The target was a bacterial protein containing a valyl-tRNA synthetase tRNA-binding arm domain: MPTGSPKQKVEELLGRRDAIKGEIKRAQAEYEKFSAQNLSVEVREAKADIARLQQRLQQIETALAKLKKYW

The starting binder was a 126-residue nanobody: QVQLVESGGGLVQAGGSLRLSCAASGNIGRLYEMGWYRQTPGSQRELVATIILYRRRAAGNTNYVDSVKGRFTISGDNAKNTVYLQMSSLKPEDTAVYYCNLPQFPTAPGPDEDYWGQGTQVTVSS

Folding the sequences together gives this model.
């Protein structure tokens, strides 16, 4: 169940979404840096982190979609 | 299989400071998002702050509700699976039960359910 009014929940999710999007950009930049340096362990870990962040972003987008009429 | 235990609440005068802790136990994975929420009687639970945490890397992005920006700081200690909320310049309107939150990881089986602690009371007197 939502922990607040639908409009309050949308505002919460948008803030969390923006933080996750920024973190994905950070993680993608680290991936490119590690790849250019041929640091294979770090590249693999960065890929995994990006995938987890993208999964979390999808969860947030799904929750936002259920609340679309309150945007 | 995840348990969250909050601590650090109490009674403080306006203008004062408190530091809340949330210790996570169980298998929380390598990367997670943790947060603090608060609730007063008769009101709905409100987000306070979130942080993205890694088990073996520096913490990632934070997010704050506008009413606490500049006064509260969320941080993590990845070696201890612990998140902190440093509260400064406390106001009577910050009085609430503060809850730690860990949204369930996408790779775990089951529904989109969050883990919550039992809460810790913060009371700010004028």
């Amino acid at each position: 169940m939502p922990t607040g009014s639908p409009k309050q929940k949308v505002e919460e999710l948008l803030g969390r979404r923006d933080a996750i999007k920024g973190e994905i950009k950070r993680a993608q930049a680290e991936y490119e840096k590690f790849s250019a340096q041929n640091l294979s362990v770090e590249v693999r870990e960065a890929k995994a982190d990006i995938a987890r962040l993208q999964q979390r972003l999808q969860q947030i987008e799904t929750a936002l979609a259920k609340l679309k009429k309150y945007w | 299989q995840v348990q969250l235990v909050e601590s650090g609440g109490g009674l403080v005068q306006a203008g004062g400071s408190l530091r809340l802790s949330c210790a996570a136990s169980g298998n929380i994975g390598r990367l997670y998002e943790m947060g603090w929420y608060r609730q007063t009687p008769g009101s709905q639970r409100e987000l306070v702050a979130t942080i993205i945490l890694y088990r073996r890397r520096a913490a990632g992005n934070t997010n704050y509700v506008d009413s606490v920006k500049g006064r509260f700081t969320i941080s993590g200690d990845n070696a201890k699976n612990t998140v902190y909320l440093q509260m400064s310049s406390l106001k009577p309107e910050d009085t609430a039960v503060y809850y730690c939150n860990l949204p369930q990881f996408p790779t775990a089986p089951g529904p989109d359910e969050d883990y919550w602690g039992q809460g810790t009371q913060v009371t700010v007197s004028s």

The site was mostly helical, with an acidic patch (target Glu23, Glu30, Glu45 and Asp49) beside a basic one (target Arg16, Arg52 and Arg56). CDR2 faced the acids, CDR3 lay toward the arginines, and CDR1 reached both. Nothing was measured experimentally; all structures and binding effects were computational predictions. Numbering is sequential along each chain, not by an antibody scheme, and all mutations were in the binder.

## Design 1: Arg57Phe

In the Arg57Phe variant, predicted recognition of the target was poorer than at the start. This CDR2 arginine had formed salt bridges with target Glu30 and Asp49. Phenylalanine merely rested against Glu30, probably a poor exchange for charge pairing.

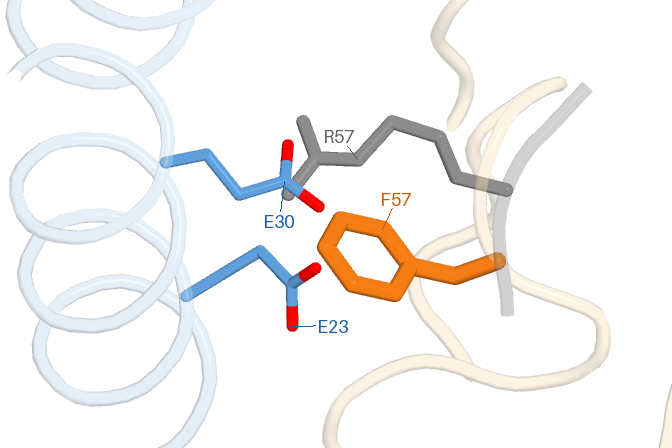
Arg57Phe near target Glu23 and Glu30, with the old binder overlaid on the new pose (old side chain gray, new orange, target residues blue). These views use one predicted model apiece and draw its polar contacts as dashes; some don't hold up in repeat predictions, and the text doesn't count them.

## Design 2: Tyr54Trp

All told, the Tyr54Trp variant was predicted to bind more weakly than the starting nanobody. At this CDR2 position, tryptophan kept the hydrogen bond to target Glu23 and the contact with Asp49, but packed against Ala27 instead of Glu23. The contacts did not clearly explain the loss.

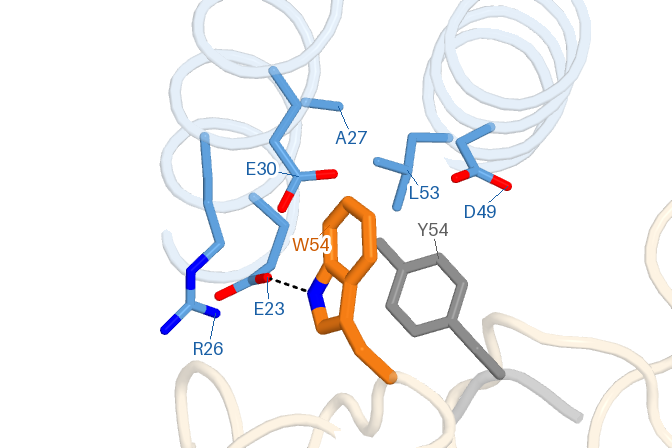
Tyr54Trp among target Glu23, Ala27, Glu30 and Asp49.

## Design 3: Leu31Met

With Leu31Met in place, the nanobody was expected to bind better than the starting design. Both side chains lay against target Asp49, Arg52 and Leu53, while binder Leu47 gained contact with target Arg16. Flexible methionine may have fitted this CDR1 position more comfortably, and it was carried forward.

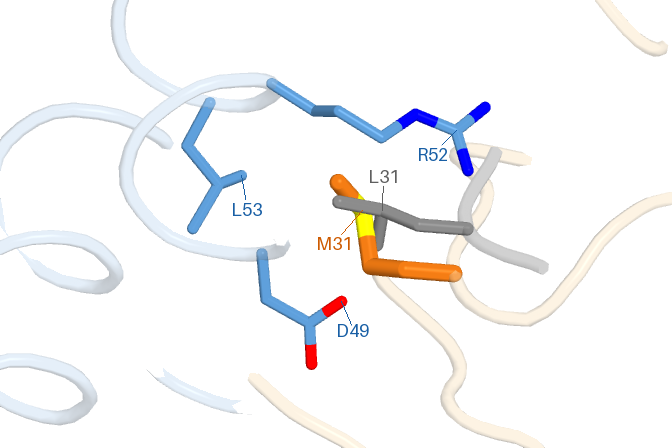
Leu31Met beside target Asp49, Arg52 and Leu53.

## Design 4: Arg56Met

Once Arg56Met was introduced, the modelled binder became much weaker than design 3. The CDR2 salt bridge to target Glu45 disappeared, and methionine found no lasting partner, suggesting that length could not substitute for charge.

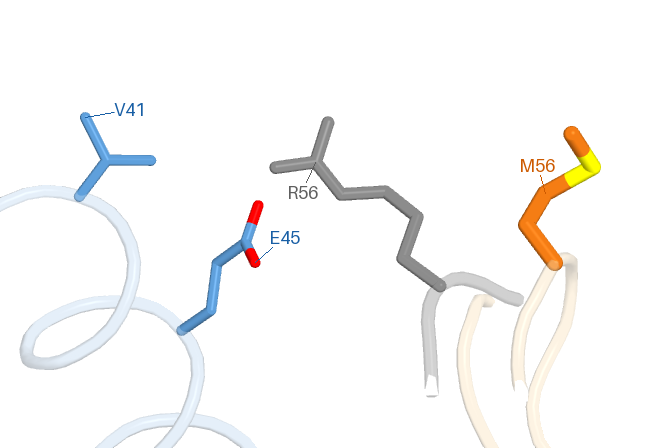
Arg56Met near target Val41 and Glu45.

## Design 5: Arg56Gly and Thr107Ser

In predicted binding, Arg56Gly with Thr107Ser was a large step backward from the best design so far. Glycine gave up the salt bridge to target Glu45, and in CDR3, residue 107 lost its backbone hydrogen bond to target Gln59. Binder Met31 and Leu47 also lost packing. Either mutation could have contributed.

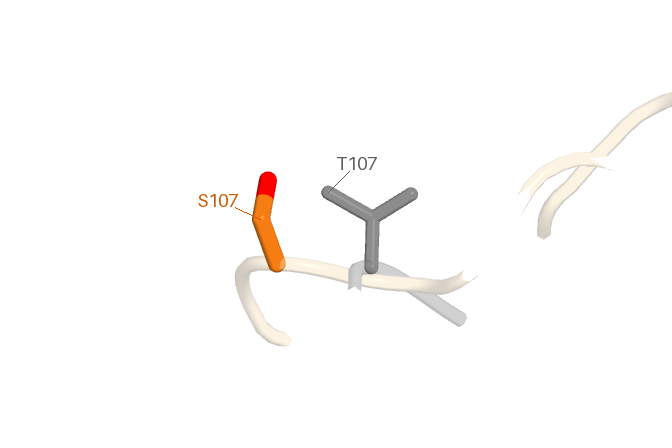
Thr107Ser, with no target residue near enough to show.

## Design 6: Met31Leu and Arg57Leu

In the variant combining Met31Leu and Arg57Leu, computed recognition was far poorer than in design 3. Binder residue 31 lost contact with target Arg52, while residue 57 surrendered its salt bridges to target Glu30 and Asp49 and only grazed Arg26. Earlier single mutations suggested a cost at both positions.

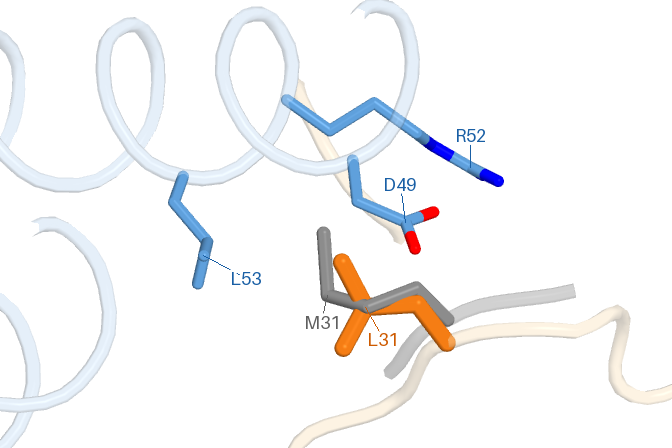
Met31Leu beside target Asp49, Arg52 and Leu53.

## Design 7: Arg30Tyr and Met31Asp

Overall, the variant with Arg30Tyr and Met31Asp was predicted to bind far more weakly than design 3. In CDR1, Arg30 had hydrogen-bonded to the backbone of target Glu45 and paired with Asp49; tyrosine held neither. Binder Asp31 gained a salt bridge to target Arg52 but lost packing against Asp49 and Leu53. The pose also shifted, and framework contacts with target Glu12 were lost, so the damage could not be assigned to one mutation.

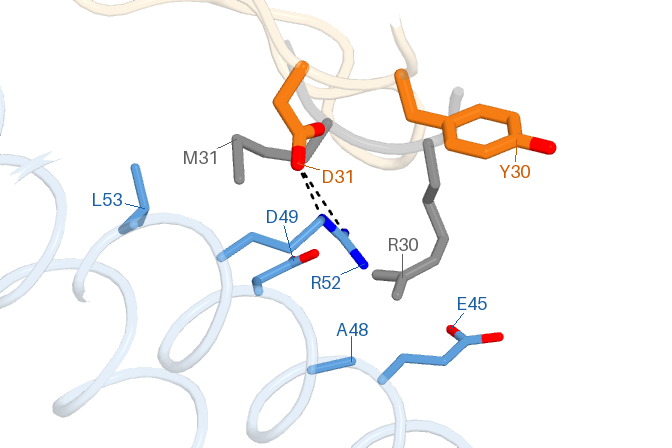
Arg30Tyr and Met31Asp near target Glu45, Asp49, Arg52 and Leu53.

## Design 8: Tyr54Arg

With Tyr54Arg in place, the nanobody was expected to bind better than the best design so far. Where tyrosine had offered packing and a hydrogen bond to target Glu23, arginine formed salt bridges with Glu23, Glu30 and Asp49. These apparently outweighed the like charge of nearby target Arg26. Binder Arg57 meanwhile switched from target Asp49 to Glu45. The mutation was kept alongside Met31.

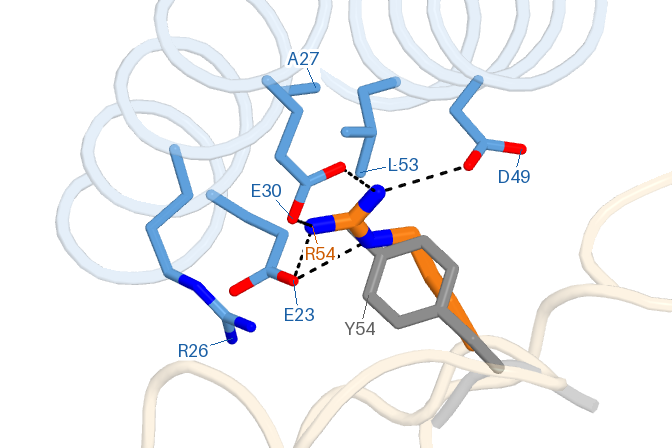
Tyr54Arg among target Glu23, Arg26, Glu30 and Asp49.

## Design 9: Arg57Asn

Once Arg57Asn was introduced, the nanobody became a weaker predicted binder than design 8. Arginine had bridged target Glu30 and Glu45 and leaned on Phe34. Asparagine made no persistent contact, presumably lacking both the reach and the charge.

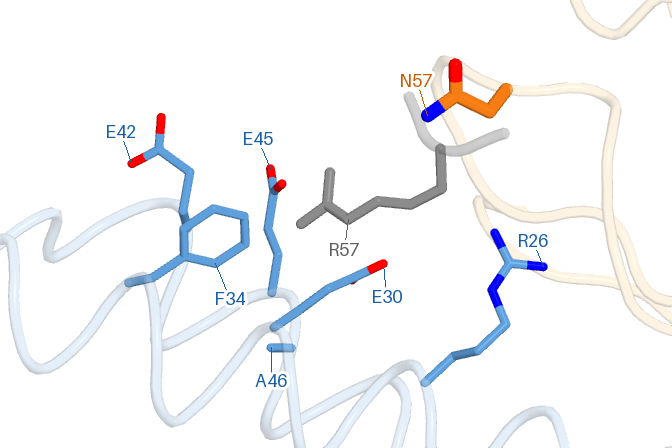
Arg57Asn near target Glu30, Phe34 and Glu45.

## Design 10: Pro103Ile and Phe105Leu

In terms of computed binding, Pro103Ile with Phe105Leu improved on the best design so far. These CDR3 positions changed their contacts little: residue 103 still only brushed target Arg56, and now Arg16 too, while residue 105 stayed against target Arg56. Elsewhere, binder Tyr37 and Thr107 gained hydrogen bonds to target Arg16 and Gln59, respectively, and binder Pro106 met target Arg52. The loop may have settled more favorably, though neither mutation could be credited alone. Both were carried forward.

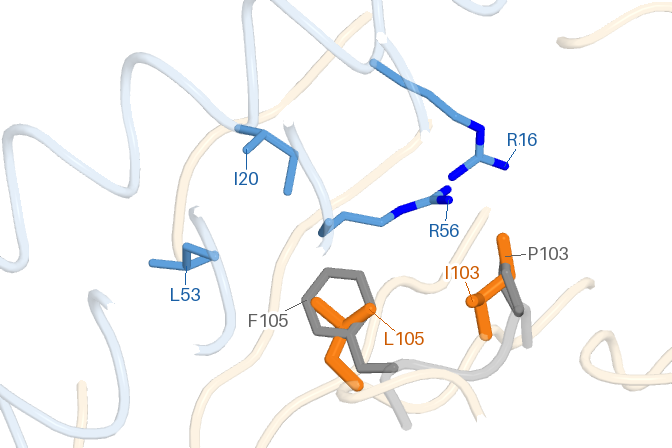
Pro103Ile and Phe105Leu near target Arg16, Ile20, Leu53 and Arg56.

## Design 11: Met31Phe and Glu33Tyr

In the variant carrying Met31Phe and Glu33Tyr, predicted recognition was far poorer than in design 10. Phenylalanine kept methionine's partners. Tyrosine, also in CDR1, replaced salt bridges to target Arg16 and Arg56 with packing against Arg16 and Ile20 and a hydrogen bond to the Arg16 backbone. Framework Tyr37 lost its hold on target Glu12 and Arg16. Removing the acid was a plausible cause, but it was not tested separately.

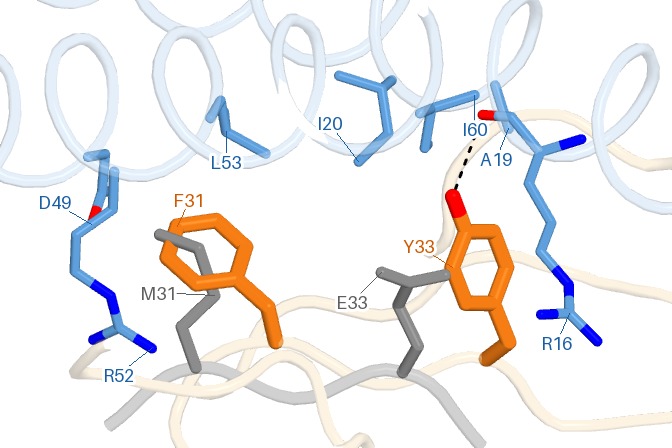
Met31Phe and Glu33Tyr near target Arg16, Ile20, Asp49, Arg52 and Leu53.

## Design 12: Arg56Lys

All told, the Arg56Lys variant was predicted to bind about as well as the best design so far. Lysine preserved the salt bridge to target Glu45, supporting the idea that positive charge was what mattered here. With no clear gain, arginine stayed.

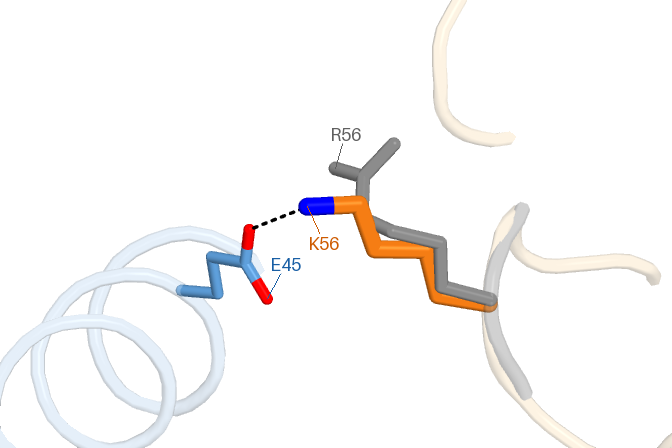
Arg56Lys beside target Glu45.

## Design 13: Met31Trp and Arg57Leu

With Met31Trp and Arg57Leu in place, the nanobody was expected to bind far worse than design 10. Tryptophan stayed on target Arg52 and Leu53 but exchanged Asp49 for target Arg56. Leucine lost the salt bridges to target Glu30 and Glu45 and the contact with Phe34. That echoed the other losses at position 57, although tryptophan's bulk may have added to the cost.

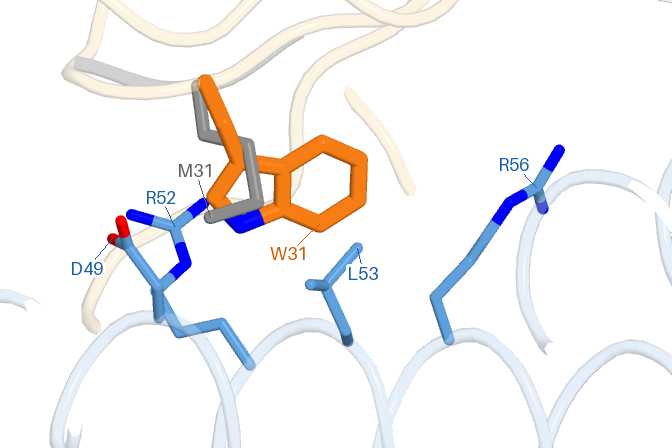
Met31Trp beside target Asp49, Arg52, Leu53 and Arg56.

## Design 14: Arg54Phe

Once Arg54Phe was introduced, modelled binding became much weaker than in design 10. Salt bridges to target Glu23, Glu30 and Asp49 gave way to simple packing against Glu23, and binder Arg56 and Arg57 both lost their pairing with target Glu45. A neutral ring seemed ill suited to this cluster of acids.

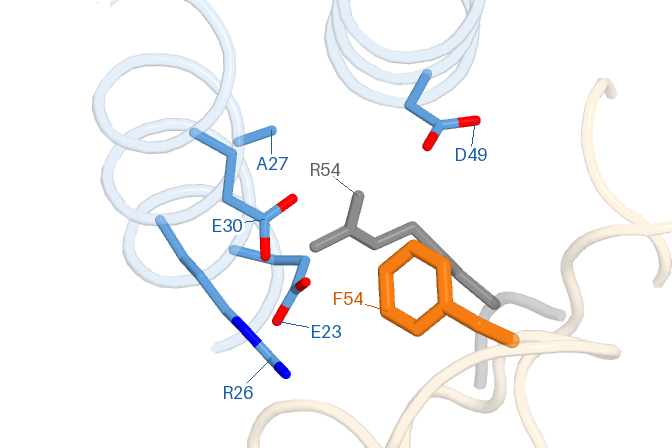
Arg54Phe among target Glu23, Arg26, Glu30 and Asp49.

## Design 15: Ile52Arg and Thr107Gly

For predicted binding, Ile52Arg with Thr107Gly was a major setback from the best design so far. In CDR2, Ile52 had sat against target Ala19, Ile20 and Glu23, while binder Thr107 had hydrogen-bonded to target Gln59. The variant could not be placed reliably, so its contacts were unknown. A long, charged side chain on a partly nonpolar surface was only one possible explanation.

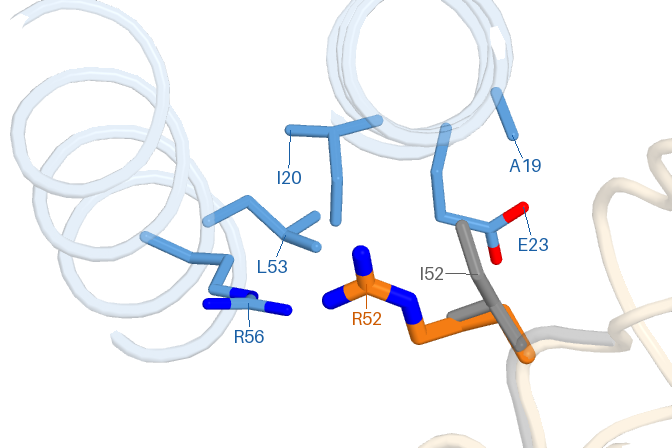
Ile52Arg overlaid on the earlier design's pose, near target Ala19, Ile20, Glu23, Leu53 and Arg56.

## Design 16: Ile52Leu

In the Ile52Leu variant, computed recognition was poorer than in design 10. Leucine still touched target Ile20 and Glu23 but lost Ala19. Since the two side chains are isomers, the fit probably depended on where they branched.

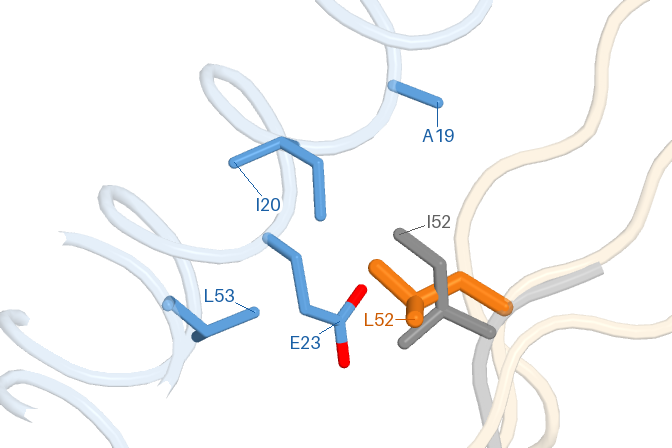
Ile52Leu beside target Ala19, Ile20, Glu23 and Leu53.

## The best design and what the target wants

Design 10, carrying Leu31Met, Tyr54Arg, Pro103Ile and Phe105Leu, was the best overall, with a confidently modelled interface and far better predicted binding than the start.

Its sequence was: QVQLVESGGGLVQAGGSLRLSCAASGNIGRMYEMGWYRQTPGSQRELVATIILRRRRAAGNTNYVDSVKGRFTISGDNAKNTVYLQMSSLKPEDTAVYYCNLIQLPTAPGPDEDYWGQGTQVTVSS

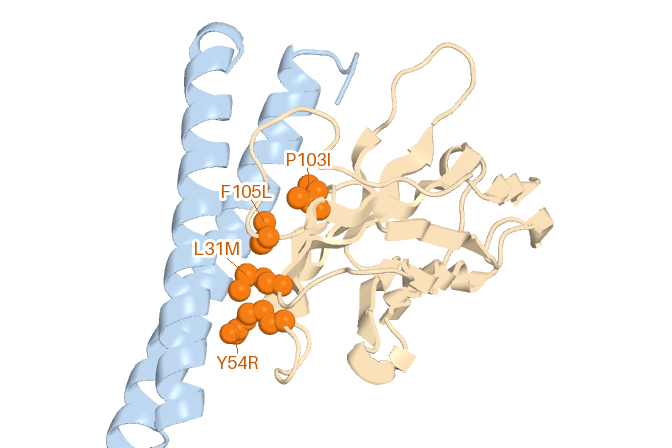
The final complex, with the target pale blue, the binder pale orange and the side chains that differ from the start as orange spheres.

Above all, the predictions favored positive charge in CDR2 facing the acidic patch: arginine at 54 for target Glu23, Glu30 and Asp49, arginine at 57 for Glu30 and Glu45, and arginine or lysine at 56 for Glu45. Binder Arg30 and Glu33 extended the charge matching to the acidic and basic patches, respectively, though each was changed only in a double mutant.

For packing, the predictions favored methionine over leucine at binder position 31, isoleucine at 52, and Ile103 with Leu105 as a pair. Binder Tyr37 and Thr107 supplied supporting hydrogen bonds. The changes to avoid, by these models, were neutral residues at 56 or 57, aromatic rings in place of arginine at 54, and even a conservative reshaping of Ile52. Aromatic or acidic residues at 31 also appeared only in designs predicted to be much weaker, but always alongside another mutation.